The target is a YhcH/YjgK/YiaL family protein from Bacillales. Its site consists of a helix bearing glutamates and aliphatic side chains, the loop that follows, and a neighbouring strand. The binder is a 75-residue miniprotein that meets this site mainly with its second strand, its second helix and the loop between them.

Target sequence: MILGSLSSWEEHSRYENSVIVETIEELKVILQLEPDLGRIEIRGNEIYVSIMALEAKSLEEQVAEKHEAYIDVHYLIEGEETIGWSPLQEGIEATKPYDAEADYALYPPSSDEILLTLKPGMFAVFFPHDVHRPGMGQPGMKIKKAVIKIHVGLLSS

Starting binder sequence: MSEKEAEKQLERIAKRLRKQIKKGFAKGEDFDISVPFESYSGKPYTLVIRLKKDSSKNIEEKVQLIIKLIRRAMR

Backbone model:
Amino acid sequence: MILGSLSSWEEHSRYENSVIVETIEELKVILQLEPDLGRIEIRGNEIYVSIMALEAKSLEEQVAEKHEAYIDVHYLIEGEETIGWSPLQEGIEATKPYDAEADYALYPPSSDEILLTLKPGMFAVFFPHDVHRPGMGQPGMKIKKAVIKIHVGLLSS
Amino acid sequence: MSEKEAEKQLERIAKRLRKQIKKGFAKGEDFDISVPFESYSGKPYTLVIRLKKDSSKNIEEKVQLIIKLIRRAMR
Repeated sequence: MILGSLSSWEEHSRYENSVIVETIEELKVILQLEPDLGRIEIRGNEIYVSIMALEAKSLEEQVAEKHEAYIDVHYLIEGEETIGWSPLQEGIEATKPYDAEADYALYPPSSDEILLTLKPGMFAVFFPHDVHRPGMGQPGMKIKKAVIKIHVGLLSS
Repeated sequence: MSEKEAEKQLERIAKRLRKQIKKGFAKGEDFDISVPFESYSGKPYTLVIRLKKDSSKNIEEKVQLIIKLIRRAMR
């Protein structure tokens, strides 16, 4: 898991993976275009962005998830979002097994979970080994974010 | 693809974008942009984005931002 902010991005990018650097640079250009809600395809299914507006849910309402085919970048545009993070642990069973068509599996909240509160300009990167529980906060609080999907094949070459 | 070929592609795209964006704004509605391009390795992609009629950017600013995005995506 990577936690960052555009406010310190120039320094962060010096030490970051080049695919993640290009993805954040592409996001910065997309944000200047003031895009509407919905899906933006940059490289088809290899890299795409969803601009989303949703309402925060309570910690009790949200379930944890992980992916296998894609890396997630969660960038907060407006409002505030709490995201739970935990490492993948041996012996913890999925509450819903991996769905290859939708690229997710569901997990119960971990006792080792760390809560991350994103403010506008902050981002979090979740790899396939990261378990994350998104969309939390004061119930009804509005969240606007970009979720970028990066196919894992782009980092393995 | 060579750098010369890449610049020619971007010039053709910019010309088409100016026409598309000008026409879209004349209608006074939000509109979709779909831009086919080839990467440096020759792989075909399409950039897909919806532009809002209410924007702080003028036509040329939008064109340059979209060209910047495509240039990065070609890598």

Every structure and binding outcome here is computed, and none has been measured in the lab. Each round alters the best design so far, which we call the template.

Would you expect L47H, in the binder's second strand, to destabilise the complex? Yes, the complex is predicted to be less stable, and we keep the starting template. The leucine only grazes target E41, whereas histidine hydrogen bonds to that residue's backbone, and binder L69 gains contact with target V29. Perhaps the new bond cannot repay the cost of putting a polar group in a hydrophobic position.

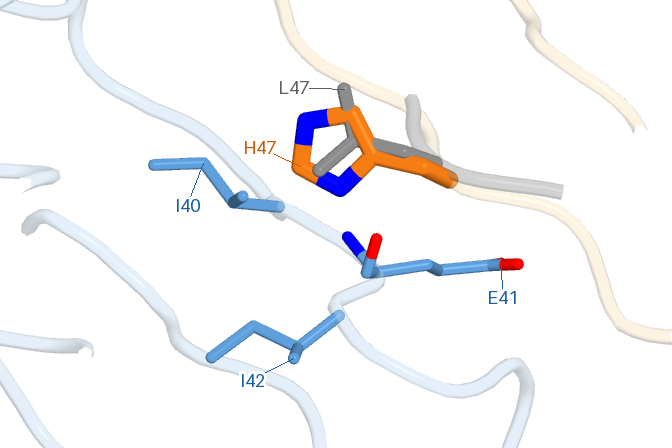
L47H beside target I40, E41 and I42, with the old side chain gray, the new one orange and target residues blue. Each close-up shows one of several predicted models, with close polar atoms joined by dashes; a bond that most other predictions lack is treated as absent in the text.

What does D30E, in a binder loop, do to binding? Nothing notable is predicted, so the template stays. Either acid leaves a negative charge near target D36. Binder R50 loses its salt bridge to D36, and binder S55 its hydrogen bond to target E34, at no evident cost.

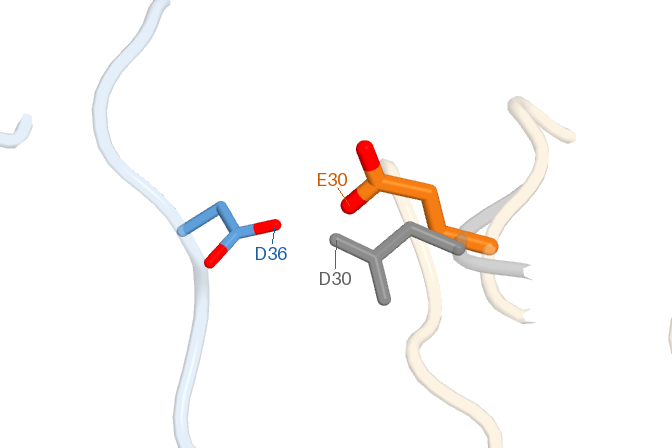
D30E near target D36.

How would you rate K57G, in the loop before the binder's second helix? Neutral for binding, the prediction says, and it is not adopted. Glycine gives up the lysine's contact with target Q32, and the bond from binder S55 to target E34 goes again. Neither seems essential.

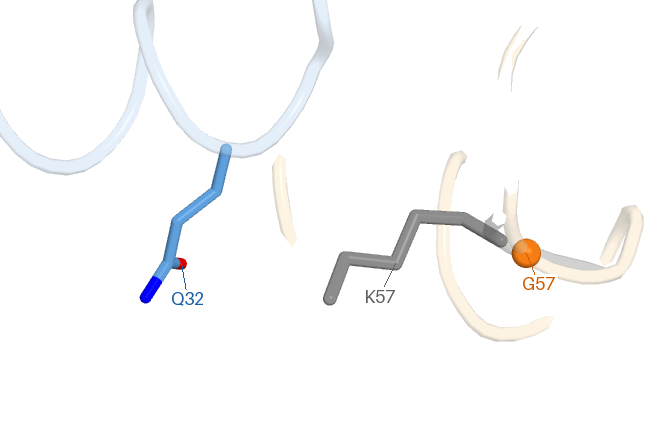
K57G near target Q32.

How should K62L, in the binder's second helix, compare with the template? Binding is predicted to improve, and this becomes the new template. Lysine rests against target L33, while leucine hardly reaches it. Binder S55 also loses its bond to target E34, and binder R72 its packing against target E26. These contacts do not explain the gain, though leucine might steady the binder's own helix.

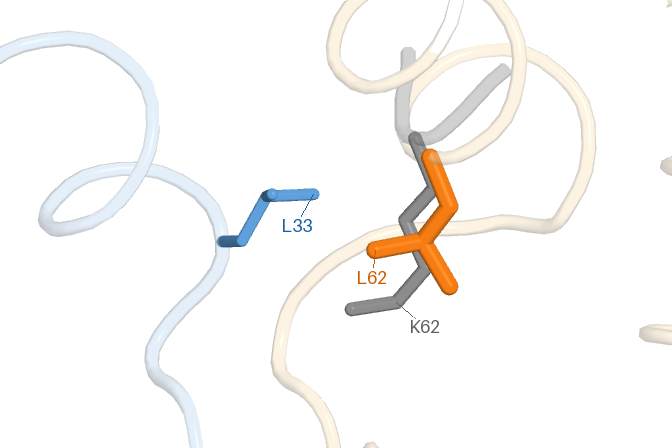
K62L beside target L33.

Is the interaction likely to be reinforced by the binder loop change S55K? No, it is predicted to be undermined, and serine stays. Lysine might seem a natural partner for target E34, which the serine just brushes, but it finds no lasting contact. Binder S56 loses its backbone hydrogen bond to E34, and binder K57 trades packing against target Q32 for a bond to its backbone. The loop may sit less well.

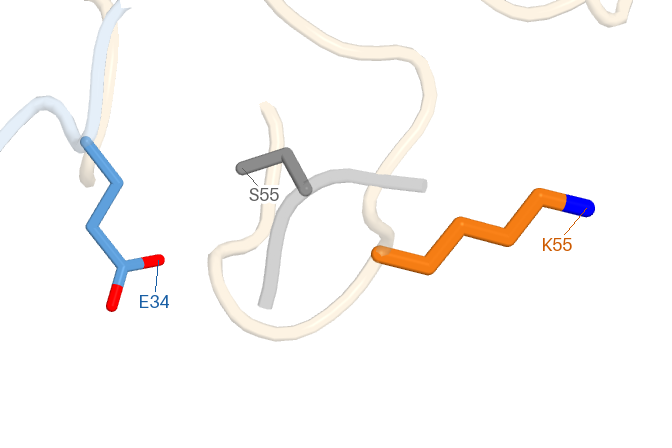
S55K near target E34.

Would you expect F37M in the binder's first strand, together with R75Q at its tail, to destabilise the complex? No, predicted stability stays about the same, and we keep the template. A faint contact from binder F37 to target I42 goes, as does the salt bridge from binder R75 to target E22. Binder K43 and Y45 also release target E46. In possible compensation, binder S39 bonds to E46 and binder Y40 engages target R43.

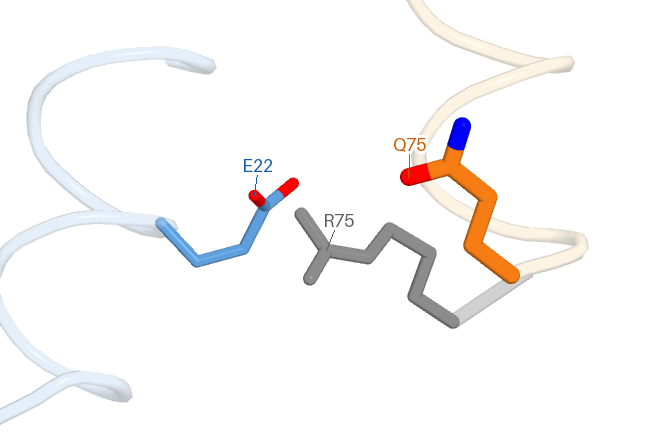
R75Q near target E22.

What does R72Y, in the binder's second helix, do to binding? It weakens predicted binding and is dropped. Arginine forms a salt bridge with target E22 and lies against E25. Tyrosine touches target E22, E25 and E26 but offers them no positive charge, which this acidic patch appears to value above extra contact.

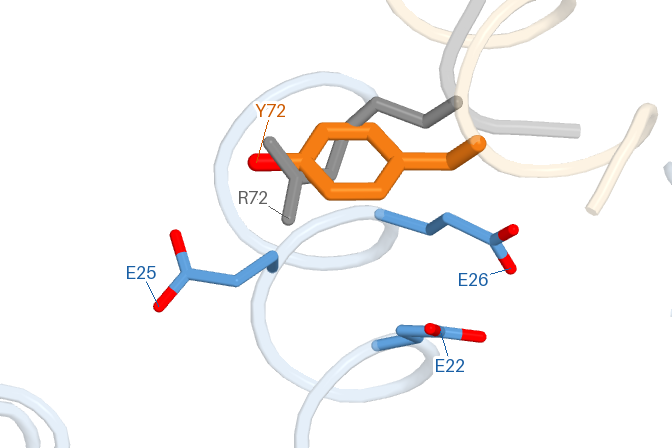
R72Y among target E22, E25 and E26.

How would you rate K68A with L69F, neighbours on that binder helix? Very harmful, by prediction, and neither is kept. In the template, binder K68 lies against target V29, and binder L69 against target E26 and I30. The variant cannot be placed reliably, so we have no new contacts to read. Alanine may remove useful packing, or the rigid ring may not fit.

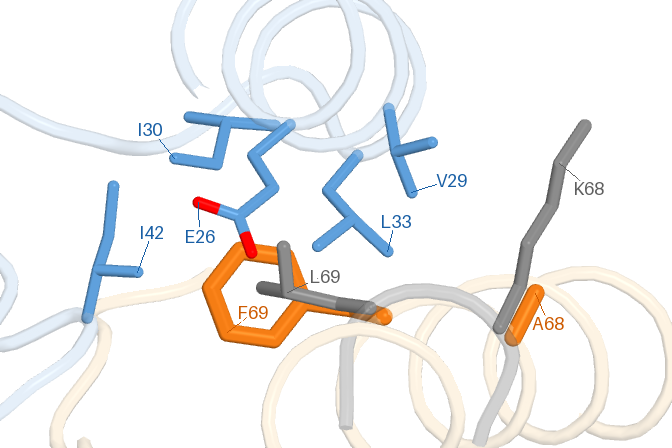
L69F and K68A with target E26, V29, I30, L33 and I42.

What should we expect relative to the template when L69F is paired with A73Y, a helical turn along? Predicted binding is severely impaired, again without a trustworthy pose, and the template stands. Binder A73 lightly touches target E26, I42 and R43, so tyrosine could crowd that spot. L69F is a suspect because both pairs share it, but neither pair isolates it.

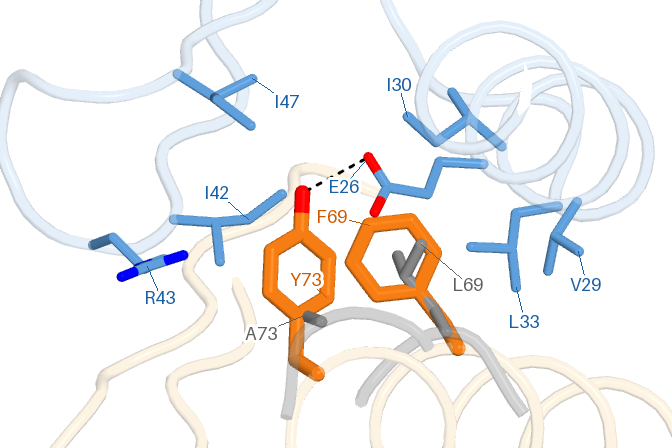
L69F and A73Y with target E26, V29, I30, L33, I42, R43 and I47.

Is the interaction likely to be reinforced by Y45A with I49V, both in the binder's second strand? No, it is predicted to be greatly undermined, and both are discarded. Binder Y45 lies against target R43 and E46 and hydrogen bonds to the latter, while alanine merely skims target I42. Binder I49 spans target L33, P35 and I40, while valine holds only I40. Binder S56 also loses its backbone bond to target E34. Lost packing is a plausible cause, though we cannot apportion it.

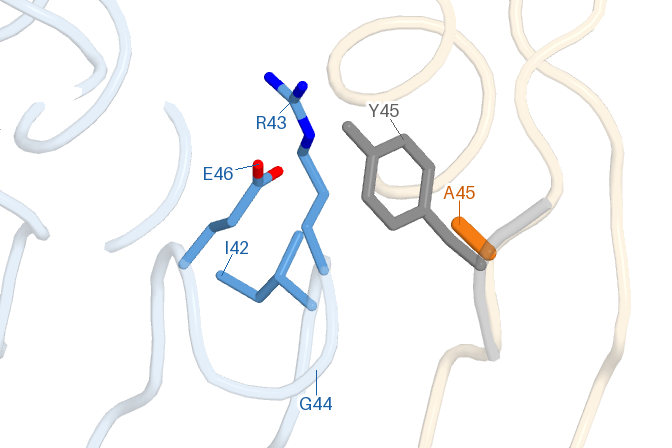
Y45A with target I42, R43, G44 and E46.

Would you expect I49T in that strand, with R75I at the binder's tail, to destabilise the complex? Yes, the modelled complex is far less stable, so the template remains. Threonine, like valine, retains target I40 but loses L33 and P35, and isoleucine cannot replace the salt bridge to target E22. Since losing that bridge is tolerated in the pair containing R75Q, suspicion leans toward I49T, without proof.

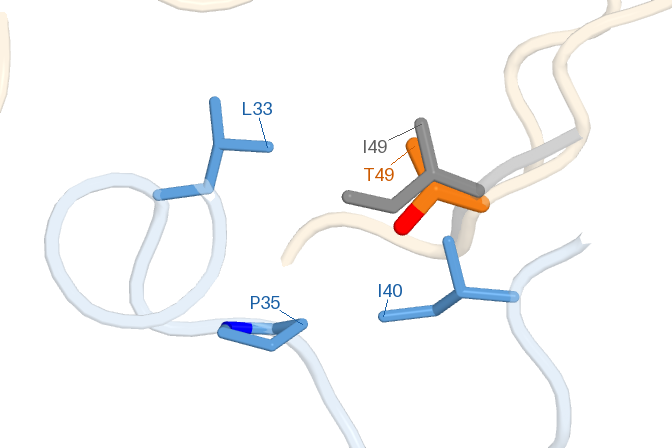
I49T with target L33, P35 and I40.

What does L47K, in the binder's second strand, do to binding? It sharply weakens predicted binding, and leucine stays. Like histidine, lysine replaces light contact with a hydrogen bond to the backbone of target E41. Gains elsewhere include a salt bridge from binder K52 to target D36, but binder K43 and Y45 lose their bonds to target E46, and Y45 leaves target R43. Both polar replacements suggest that leucine helps hold the strand in place.

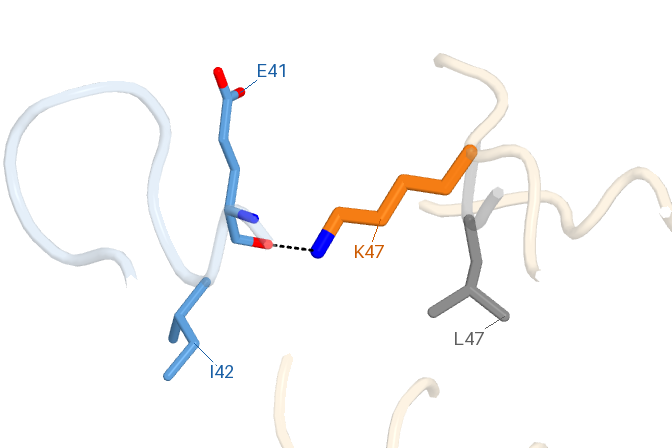
L47K with target E41 and I42, the old binder laid onto the new pose.

How would you rate V48N in the binder's second strand combined with R72Y in its second helix? Harmful, the prediction says, and we leave both behind. Asparagine keeps the backbone pairing with target E41 but swaps valine's packing for a hydrogen bond. Tyrosine again forfeits the salt bridge to target E22, while binder I49 and R50 lose contacts with target P35 and D36 respectively. R72Y is unfavourable alone, so the effect of V48N remains unclear.

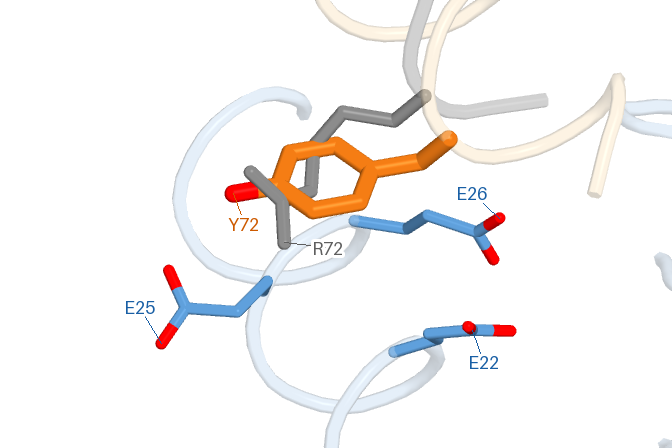
R72Y beside target E22, E25 and E26.

How should V48L in the binder's second strand, with I66L in its second helix, compare with the template? Binding is expected to improve, and both changes join K62L in a new template. Binder L48 keeps the backbone bond and packing with target E41, and binder L66 still rests against target L33. With the partners unchanged, a better hydrophobic fit is only an inference, and neither change can claim the credit alone.

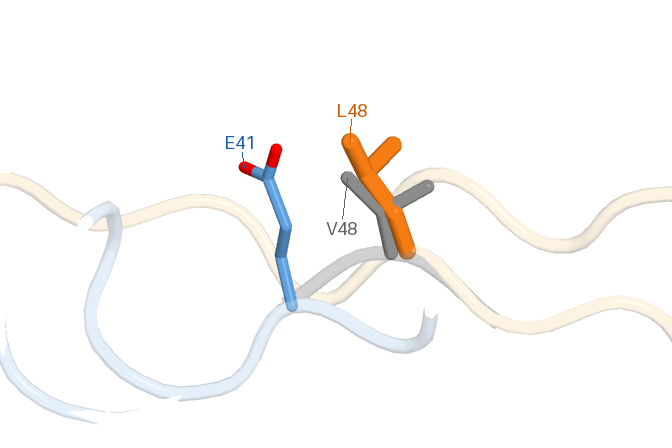
V48L beside target E41.

Is the interaction likely to be reinforced by K52V, in the loop after the binder's second strand? No, it is predicted to be badly undermined, and lysine stays. Binder K52 lies across target P35 and D36, close to the like charge of target K144. Removing that repulsion sounds helpful, yet the variant has no dependable pose. The loop may need lysine's reach or charge, or may tolerate a beta-branched residue poorly.

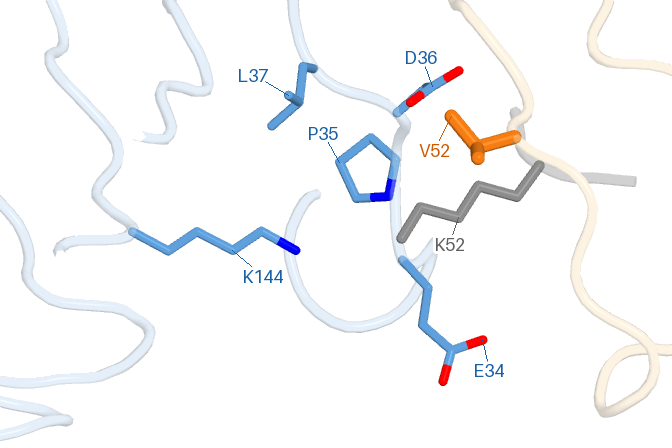
K52V with target E34, P35, D36, L37 and K144, the variant laid onto the earlier design's pose.

Would you expect I67V, in the binder's second helix, to destabilise the complex? No, computed stability is about the same, and the template is unchanged. Neither residue makes sustained contact with the target, and the binder seems to tolerate the smaller side chain.

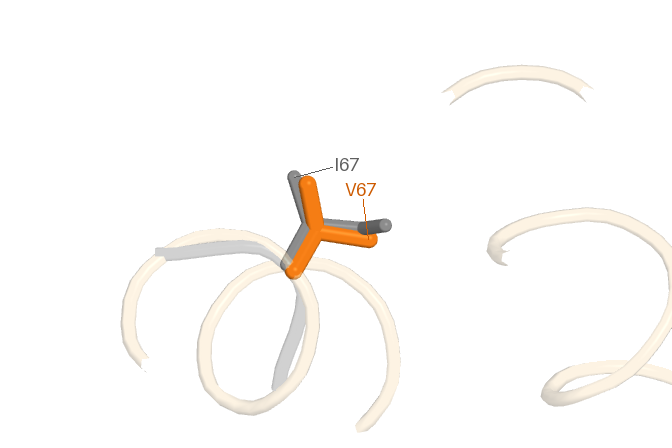
I67V, with no target residue close enough to be drawn.

What does L69I, in the same helix, do to binding? It weakens predicted binding and is set aside. Leucine covers target E26, V29 and I30, whereas isoleucine shifts to V29, I30 and L33. Binder I49 loses its packing against L33, and binder R72 its packing against target E22. These isomers differ only in branching, so shape appears to matter here.

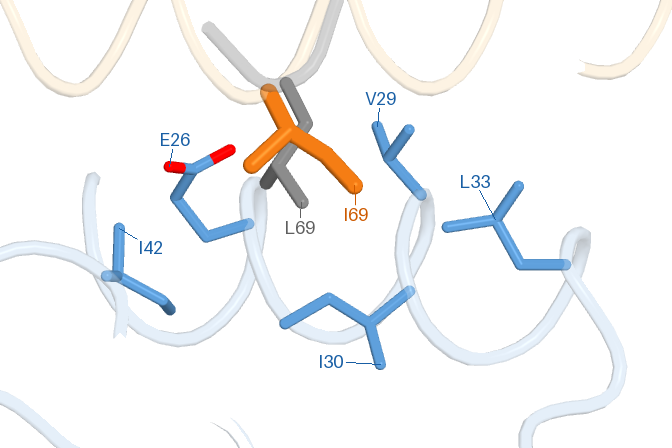
L69I with target E26, V29, I30, L33 and I42.

How would you rate K8A, in the binder's first helix? Neutral, by prediction, and it is not carried forward. Both residues suit a helix, and neither has a steady partner on the target.

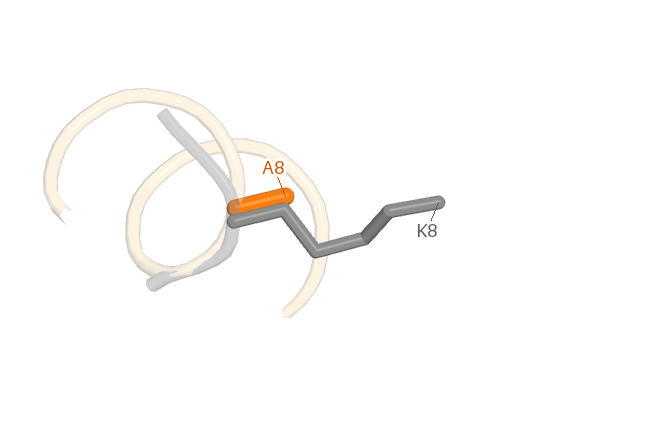
K8A, with no target residue close enough to be drawn.

The best design therefore carries V48L, K62L and I66L. Its interface is modelled with confidence, and it is predicted to bind far better than the start.

Final binder sequence: MSEKEAEKQLERIAKRLRKQIKKGFAKGEDFDISVPFESYSGKPYTLLIRLKKDSSKNIEELVQLLIKLIRRAMR

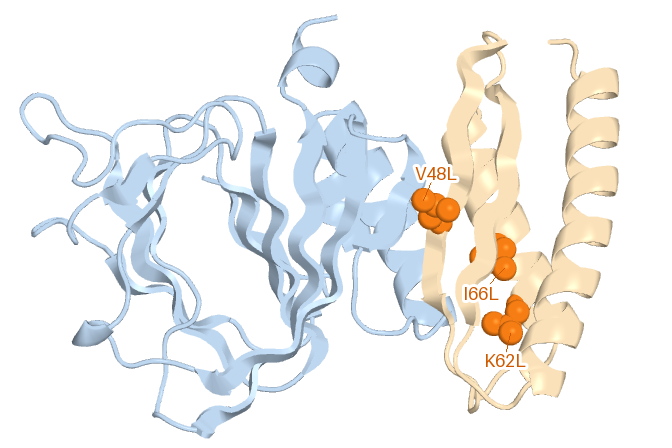
The final complex, with the target pale blue, the binder pale orange and side chains that differ from the start as orange spheres.

What, then, does this target want? Along the binder's strand, the predictions favour backbone pairing with target E41 from a leucine at 48, tyrosine at 45 against target R43 and E46, and isoleucine at 49 reaching target L33, P35 and I40. They also favour keeping leucine at binder position 47 and, in the loop, lysine at 52 and serine at 55. On the binder's helix, they favour leucines at 62, 66 and 69 by the target's aliphatic patch, and arginine at 72 facing its glutamates.

The predictions argue against polar residues at binder position 47, shrinking 45 and 49 together, introducing aromatic rings at 69 and 73 together, beta-branching at 52 or 69, and giving up the charge at 72. They generally reward well-fitting hydrophobic side chains and preserved contacts more than an added hydrogen bond.